# Substitutions in a minibinder against a Caballeronia NUDIX protein

The target is a NUDIX domain-containing protein from unclassified Caballeronia.

Target sequence: MRVRATVLVVRHDAVLLVRQRGGPWYLPGGEVRHNELVMAAAIRELHEGTGAEASAAAFMWQHVSAQHLHHVFRVAIPADARLFTNPGQGVDEVRWVNIPLLHTMPVTPGTKAILARAAGINGSVGRAPPWANKGFGAGRPADF

Starting minibinder: MAELTPEERREKIKGWIEGNKEHLEDVENDPEYKEEYLEYSRLIDSPKEAEENFKLNVKHLKEFIEYLEKKL

The predicted pose of the binder on its target:
Amino acid sequence: MRVRATVLVVRHDAVLLVRQRGGPWYLPGGEVRHNELVMAAAIRELHEGTGAEASAAAFMWQHVSAQHLHHVFRVAIPADARLFTNPGQGVDEVRWVNIPLLHTMPVTPGTKAILARAAGINGSVGRAPPWANKGFGAGRPADF
Amino acid sequence: MAELTPEERREKIKGWIEGNKEHLEDVENDPEYKEEYLEYSRLIDSPKEAEENFKLNVKHLKEFIEYLEKKL
């Protein structure tokens, strides 16, 4: 089973999603490289796919899909972060998607499952999990 | 778009490090933090999986702090 680092960036009621042209939307992320720490892969994949730097990161849980073991990280990015597509990495679009509108667009099954778990846990993907409320303190450029 | 000077970028990264270290202090030293985490995890995961996820939470946070420190 392949290992992926998968990144959840949330601001208010929106989540950061990416896609390849013509494809379904999915959470930023990718495979963990040989001799690469999973956290490093999460940060690298976020930056390569969207241009964003991580200012804070918290491991959430592991999620098993049909072909991958996802390590899911909640990641904060600076409020003034500029987002760029990177077609060389297979990302043609980057979008903040309002979570209530997710049902109106094609989203990969793995991303749907991860977002449903995040929403079920705290009633909204936009709210920090109980343990994250203590660590992402006031004054951060990151959301929550 | 104004680019940060090297010193401004270092100060920004130092702020990120400080905030993540405050989070780590809570994770390691606040028993209510761990109890709350485990209660939350048991809604979906077995007790064994919840303990493993908490260990990964701590491990990955330490790794992220080290990553940021190397950028200074």
């Amino acid at each position: 089973m392949r290992v992926r680092a998968t990144v959840l960036v949330v601001r208010h009621d929106a989540v950061l999603l990416v896609r390849q042209r013509g494809g379904p939307w999915y959470l930023p992320g990718g495979e963990v490289r040989h001799n690469e720490l999973v956290m490093a892969a999460a940060i690298r994949e976020l930056h390569e796919g969207t241009g964003a730097e991580a200012s804070a990161a918290a491991f959430m849980w592991q999620h098993v899909s049909a072909q991958h073991l996802h390590h899911v990280f909640r990641v904060a990015i600076p409020a003034d972060a500029r987002l760029f597509t990177n077609p060389g990495q297979g990302v043609d679009e980057v979008r903040w998607v309002n979570i209530p509108l997710l049902h109106t667009m094609p989203v990969t099954p793995g991303t749907k499952a991860i977002l449903a778990r995040a929403a079920g846990i705290n009633g909204s993907v936009g709210r920090a999990p109980p343990w994250a409320n203590k660590g992402f303190g006031a004054g951060r450029p990151a959301d929550f | 778009m104004a680019e940060l000077t090297p010193e401004e970028r270092r100060e920004k990264i130092k702020g990120w490090i400080e905030g993540n270290k405050e989070h780590l202090e809570d994770v390691e030293n606040d028993p209510e933090y761990k109890e709350e985490y485990l209660e939350y995890s048991r809604l979906i995961d077995s007790p064994k999986e919840a303990e493993e996820n908490f260990k990964l939470n701590v491990k990955h946070l330490k790794e992220f702090i080290e990553y940021l420190e190397k950028k200074l």

All structures here are computer models, and every effect on binding is predicted from them rather than measured.

## Trial 1: Y40R

According to the prediction, Y40R makes the binder better at holding the target. In the binder's second helix, Y40 rests against the target's I121, P130 and W131. The arginine only grazes I121, N122 and P130, while the binder's I44 picks up a contact with target G120. These sparse contacts do not explain the gain. The variant becomes the baseline.

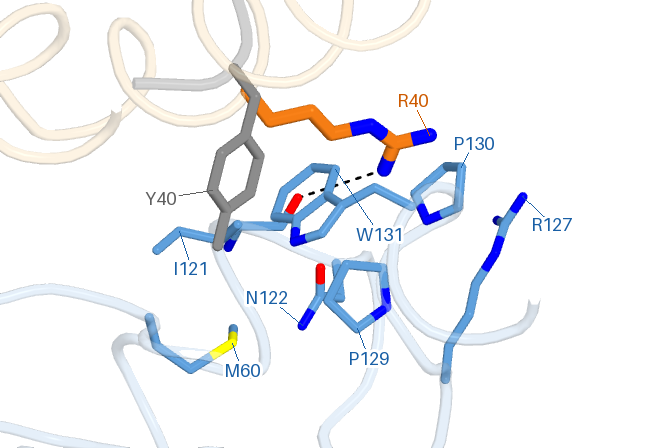
Y40R near the target's I121, N122, P130 and W131, with the old side chain in gray, the new one in orange and target residues in blue. These views use one predicted model apiece and draw its polar contacts as dashes; the discussion ignores those that don't recur across predictions.

## Trial 2: Y37F/N57Y

Built from that baseline, the Y37F/N57Y variant is the stronger binder in the model. Removing the hydroxyl at binder position 37 costs a hydrogen bond to the target's M60 backbone but preserves packing on W131. In helix 3, N57Y trades a hydrogen bond to the target's F59 backbone for contact with A58, F59 and W131. Aromatic packing may be worth more here than the lost bonds, though neither substitution is tested alone. Both carry forward.

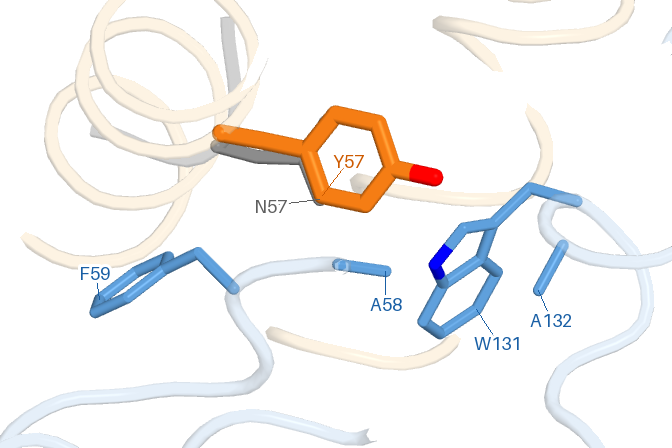
N57Y beside the target's A58, F59, W131 and A132.

## Trial 3: E36G/H60E/F64Q

The E36G/H60E/F64Q change sharply decreases the binder's predicted affinity, and the model cannot place it confidently on the target. In the baseline, E36 touches target P130, H60 lies against F59 and F73, and F64 covers M39, I43 and the stretch from A54 to A57. Putting charged and polar groups on these largely nonpolar surfaces is probably costly, and glycine may also loosen helix 2. The baseline stays.

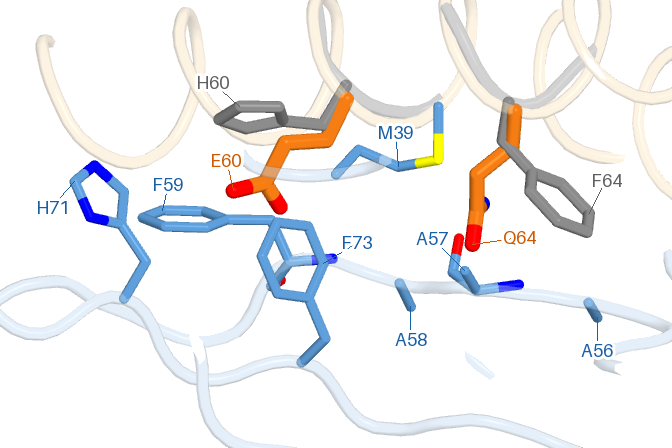
F64Q and H60E laid onto the earlier design's pose, near the target's M39, A56, A57, F59 and F73.

## Trial 4: H23V/E36M/E52N

Relative to the baseline, H23V/E36M/E52N is predicted to be a far poorer binder. H23, in helix 1, packs against the target's F136, whereas valine only brushes W131. M36 does not keep the glutamate's contact with target P130, and N52 gives up a faint one with Q62. With all three positions contributing less, no single cause stands out, and the variant is dropped.

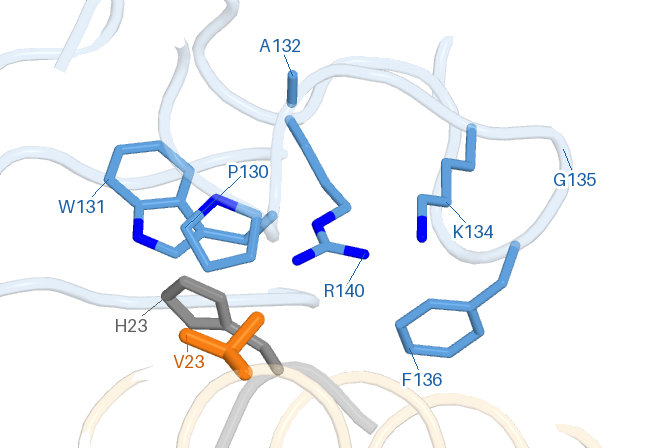
H23V near the target's W131, K134, G135 and F136.

## Trial 5: E22F/K71G

The computed binding outlook for E22F/K71G is strongly negative. Both binder residues are peripheral: E22 skims the target's G135 to G137, and K71 skims E53. Phenylalanine finds no firmer seat, and glycine has no steady contact. The larger changes are elsewhere, as K12 leaves target P78, E36 leaves P130, and R40 loses a hydrogen bond that it makes to the I121 backbone in the baseline. The damage may be indirect, and neither substitution is kept.

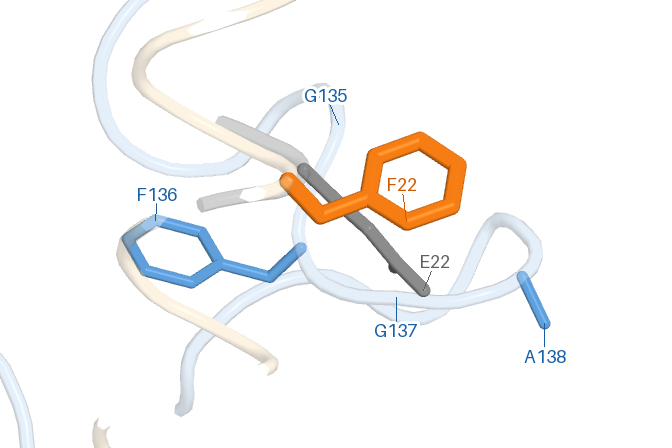
E22F alongside the target's G135, F136 and G137.

## Trial 6: R40Y

The binder with R40Y is a weaker predicted hit than the baseline. Restoring the original tyrosine keeps contact with target I121 and exchanges W131 for P130, but gives up arginine's hydrogen bond to the I121 backbone. The binder's E36 also comes away from P130. A long, flexible hydrogen-bond donor seems to suit this spot near the end of a target helix, and R40 stays.

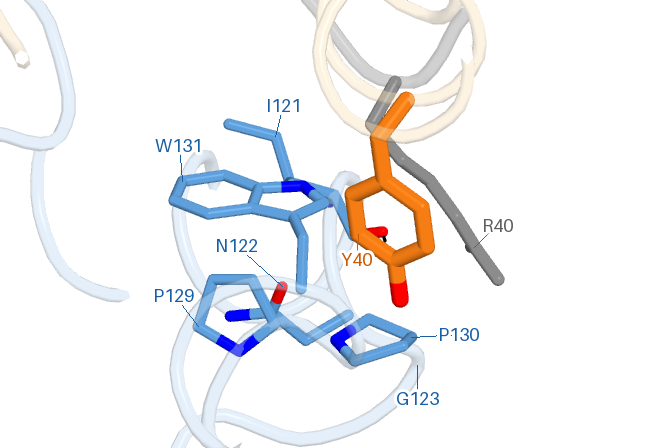
R40Y among the target's I121, N122, P130 and W131.

## Trial 7: R40Y/H60Y

By the model's estimate, R40Y/H60Y makes the binder worse at holding the target. Y40 packs on target P130 and W131, again without the bond to I121. In helix 3, Y60 keeps the histidine's contacts with F59 and F73, extends to V38, M39 and H71, and hydrogen-bonds to H71. Since R40Y is unfavorable alone, this result says little against Y60. The baseline is unchanged.

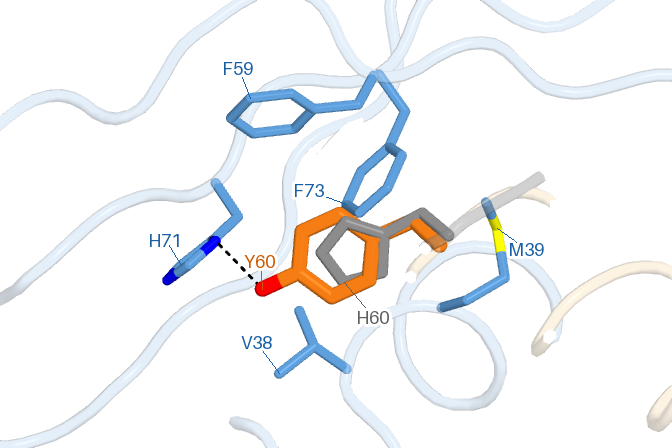
H60Y against the target's V38, M39, F59, H71 and F73.

## Trial 8: W16Y/Y33V/N53Q

Made from the same baseline, W16Y/Y33V/N53Q is expected to be much the weaker binder. W16 spans the target's S55 and P78, while the smaller tyrosine holds only S55. V33 hardly reaches target W131, where Y33 packs. Q53 stays on F59 and adds a hydrogen bond to the Q62 backbone. Shrinking the two aromatic side chains may outweigh that bond, and the set is discarded.

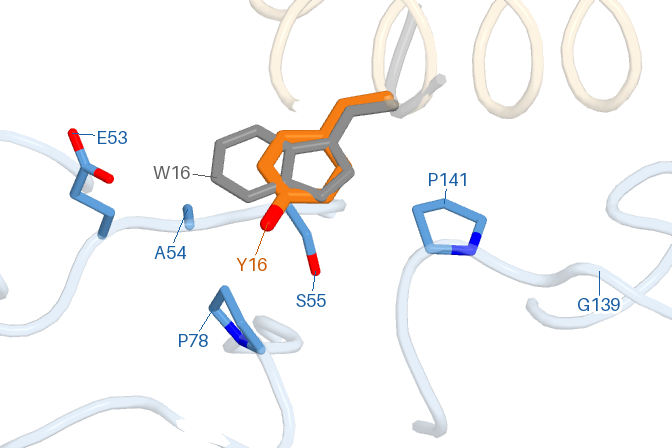
W16Y near the target's E53, S55 and P78.

## Trial 9: N20H/Y33T/E49K

The N20H/Y33T/E49K change increases the binder's computed affinity. H20 in helix 1 gives up asparagine's hydrogen bond to the target's S55 backbone, keeps A56, and both packs on and hydrogen-bonds to W131. T33 lets go of W131, and position 49 has no steady contact before or after.

The binder also shifts: W16 gains target E53 and F136, and the I44 backbone bonds to R117, while R40 loses its bond to I121. Histidine taking over at W131 is a plausible reason for the gain, but it is not isolated. All three substitutions enter the baseline.

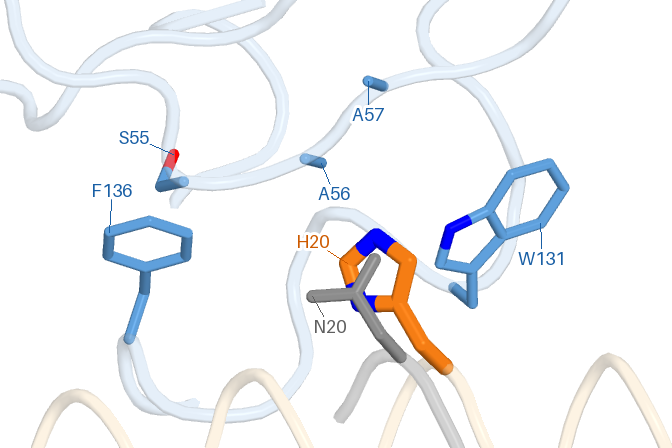
N20H beside the target's S55, A56, A57 and W131.

## Trial 10: E22W/N53Y/H60V

Compared with the new baseline, E22W/N53Y/H60V is modelled as a poorer binder. W22 exchanges a salt bridge with target K134 for packing on G135 and F136. Y53 keeps F59 and W61 and adds a hydrogen bond to the Q62 backbone, while V60 keeps M39, F59 and F73 and adds A58. However, the binder moves, taking H20 off W131 and I44 off R117. The new contacts apparently do not repay those losses, so the baseline stands.

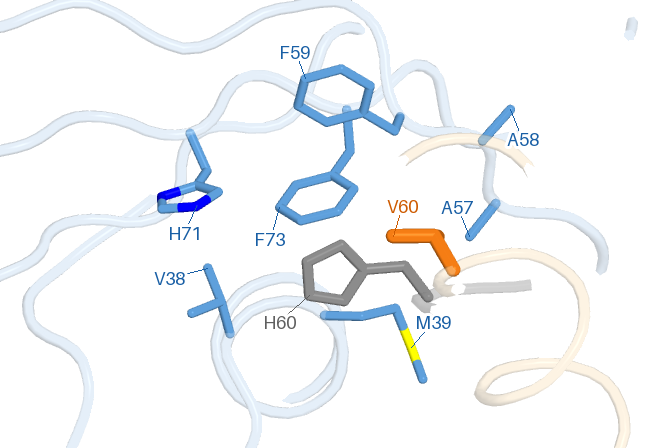
H60V near the target's M39, A58, F59 and F73.

## Trial 11: D45I/L56V

For D45I/L56V, the predicted outlook is strongly negative. Position 45, in a binder loop, touches target W61 as either aspartate or isoleucine. In helix 3, L56 reaches F59 and Q62, but the shorter valine reaches only F59, and its branched shape is generally less suited to a helix. The binder's H20 also loses W131, and I44 loses A118. Either substitution could be responsible, and neither is kept.

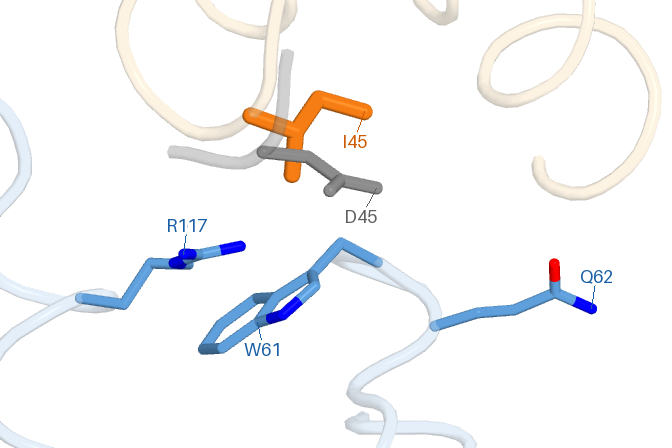
D45I near the target's W61, Q62 and R117.

## Trial 12: N53S/H60A/E63K

With N53S/H60A/E63K, the binder is a far weaker hit than the baseline in the model. All three sit in helix 3. S53 loses the target's F59 and W61, A60 loses F59 and F73 while touching L37 and M39, and K63 keeps L37 but loses M39. The binder settles into a different position. The small side chains probably leave the target's aromatic strand surface poorly covered, and the variant is set aside.

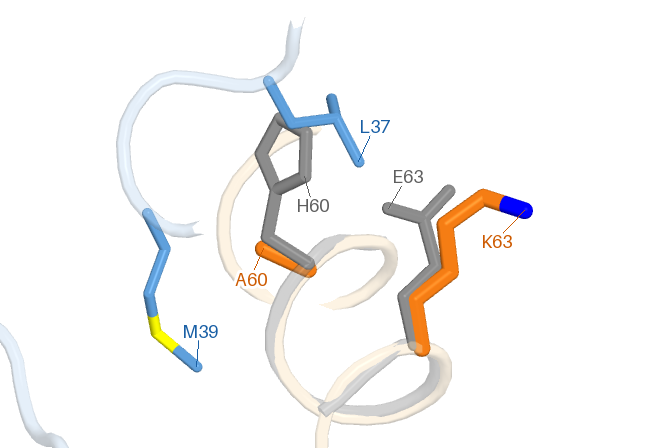
H60A and E63K near the target's L37 and M39, with the old binder laid onto the new pose.

## Trial 13: G15D/E52D

The prediction is that G15D/E52D leaves the binder about as good at holding the target as before. G15 in helix 1 is only just in touch with the target's K134 and G135, and aspartate adds a contact with G137. Shortening E52 removes its hydrogen bond to target Q62. The effects may cancel, or both may be minor. The baseline is retained.

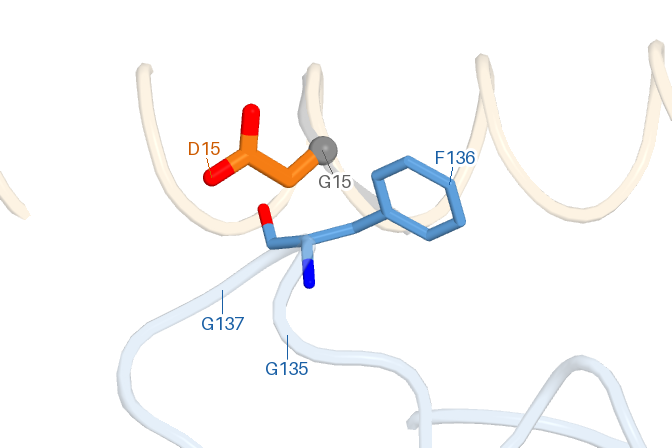
G15D beside the target's G135, F136 and G137.

## Trial 14: H23A/I44F/H60Y

The H23A/I44F/H60Y variant comes out as a stronger predicted binder than the baseline. A23 gives up histidine's packing on target W131 and lies lightly against W131, A132, K134 and G135. F44 covers R117, G120 and I121, losing the isoleucine's contacts with W61 and A118 and its backbone bond to R117. Y60 keeps M39, F59 and F73 and, as in trial 7, adds V38 and a hydrogen bond to H71.

The binder shifts, bringing W16 onto target F144 and moving H20 from W131 to G135 and a hydrogen bond with the A57 backbone. Tyrosine's wider reach is an appealing explanation, but the credit belongs to the set, which becomes the baseline.

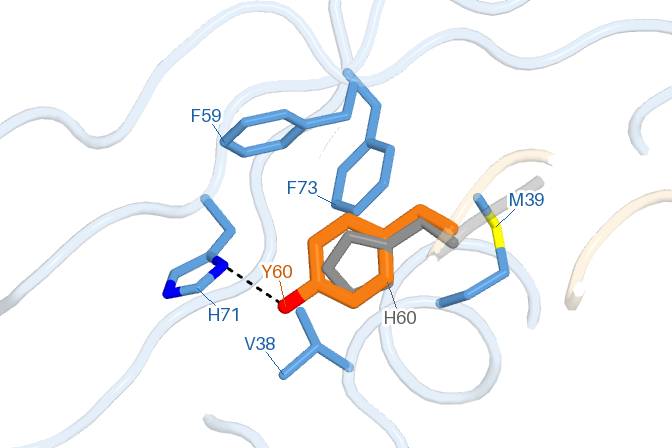
H60Y surrounded by the target's V38, M39, F59, H71 and F73.

## Trial 15: H20R/E36D/L56V

The H20R/E36D/L56V change greatly lowers the binder's expected affinity. R20 hydrogen-bonds to the backbones of target A57 and K134 and touches F136, but loses the ring's packing on A56 and G135. D36 keeps P130 and trades packing on W131 for a hydrogen bond, while V56 again falls short of Q62. As the binder moves, W16 leaves S55 and P78, and R9 loses its salt bridge to E53. Displacing helix 1 may cost more than the new bonds return. The baseline stays.

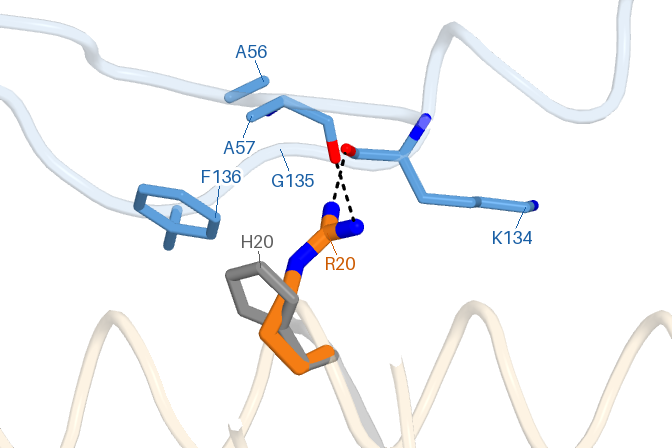
H20R near the target's A56, A57, K134 and F136, with the old binder laid onto the new pose.

## Trial 16: A23E/D26F

Against the baseline, A23E/D26F makes a much poorer binder in the calculation. E23 packs on target W131, and F26 replaces a salt bridge to K134 with contact on P130. The binder shifts, and its T33 and E36 lose their baseline contacts with W131 and P130, respectively. The larger helix 1 side chains may crowd helix 2 away from this patch, besides removing a charge pair. Neither is adopted.

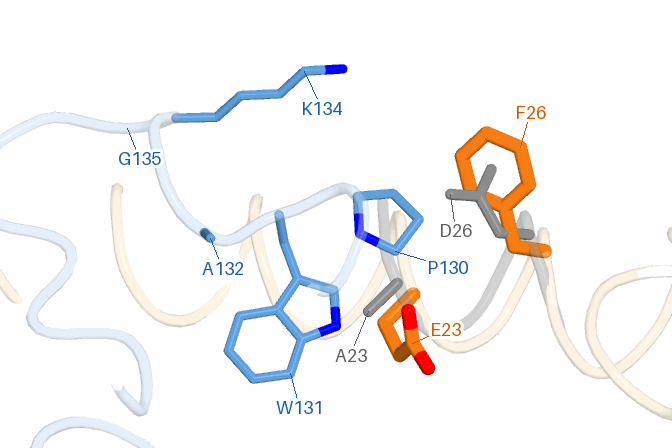
A23E and D26F near the target's P130, W131 and K134.

## Trial 17: E18Y/F44T/D45F

The modelled outlook for E18Y/F44T/D45F is strongly negative. Y18 loses the glutamate's salt bridge to target R140 and finds no steady partner. T44 only grazes R117 and I121, where phenylalanine packs well. F45 lies against W61 and R117 but cannot keep the aspartate's salt bridge to R117. Losing both charge pairs along with the ring at 44 likely explains the drop, and the baseline is kept.

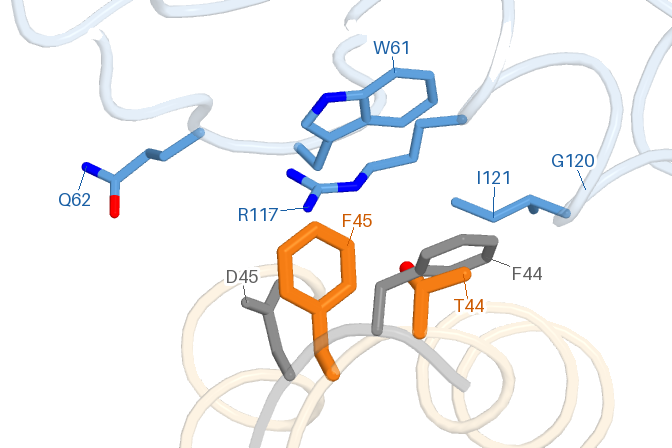
F44T and D45F near the target's W61, R117, G120 and I121.

## The resulting design

The best design is the one from trial 14, carrying N20H/H23A/Y33T/Y37F/Y40R/I44F/E49K/N57Y/H60Y. It is predicted to bind far better than the starting design, with a confidently modelled interface.

Final sequence: MAELTPEERREKIKGWIEGHKEALEDVENDPETKEEFLERSRLFDSPKKAEENFKLYVKYLKEFIEYLEKKL

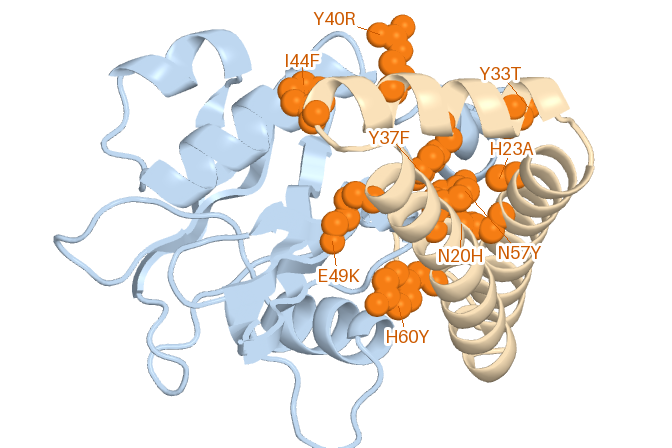
The whole final complex, with the target in pale blue, the binder in pale orange and side chains that differ from the start as orange spheres.

## What this target wants from a binder

The predictions favor broad, mostly aromatic coverage of the target's strand surface by helix 3. The binder's Y57 bridges F59 and W131, Y60 covers F59 and F73 while bonding to H71, and F64 spans M39, I43 and A54 to A57. N53 and L56 complete the contact around F59 and Q62.

In helix 2, the models favor F37 on target W131, F44 on R117, G120 and I121, and arginine over tyrosine at 40, the only preference tested alone. In helix 1, they favor the large W16 ring on S55 and P78, histidine at 20 and a small residue at 23. Charge pairs line the edge: binder R9 and K71 with target E53, K12 with D143, E18 with R140, D26 with K134 and D45 with R117.

The patterns to avoid, all inferred from combined substitutions, are small or acidic residues at binder position 60, a polar replacement for F64, shorter side chains at 16, 36, 44 or 56, and hydrophobic replacements for the acidic residues at 18, 22, 26 and 45. Extra hydrogen bonds do not guarantee a better prediction, especially when they come with lost packing elsewhere.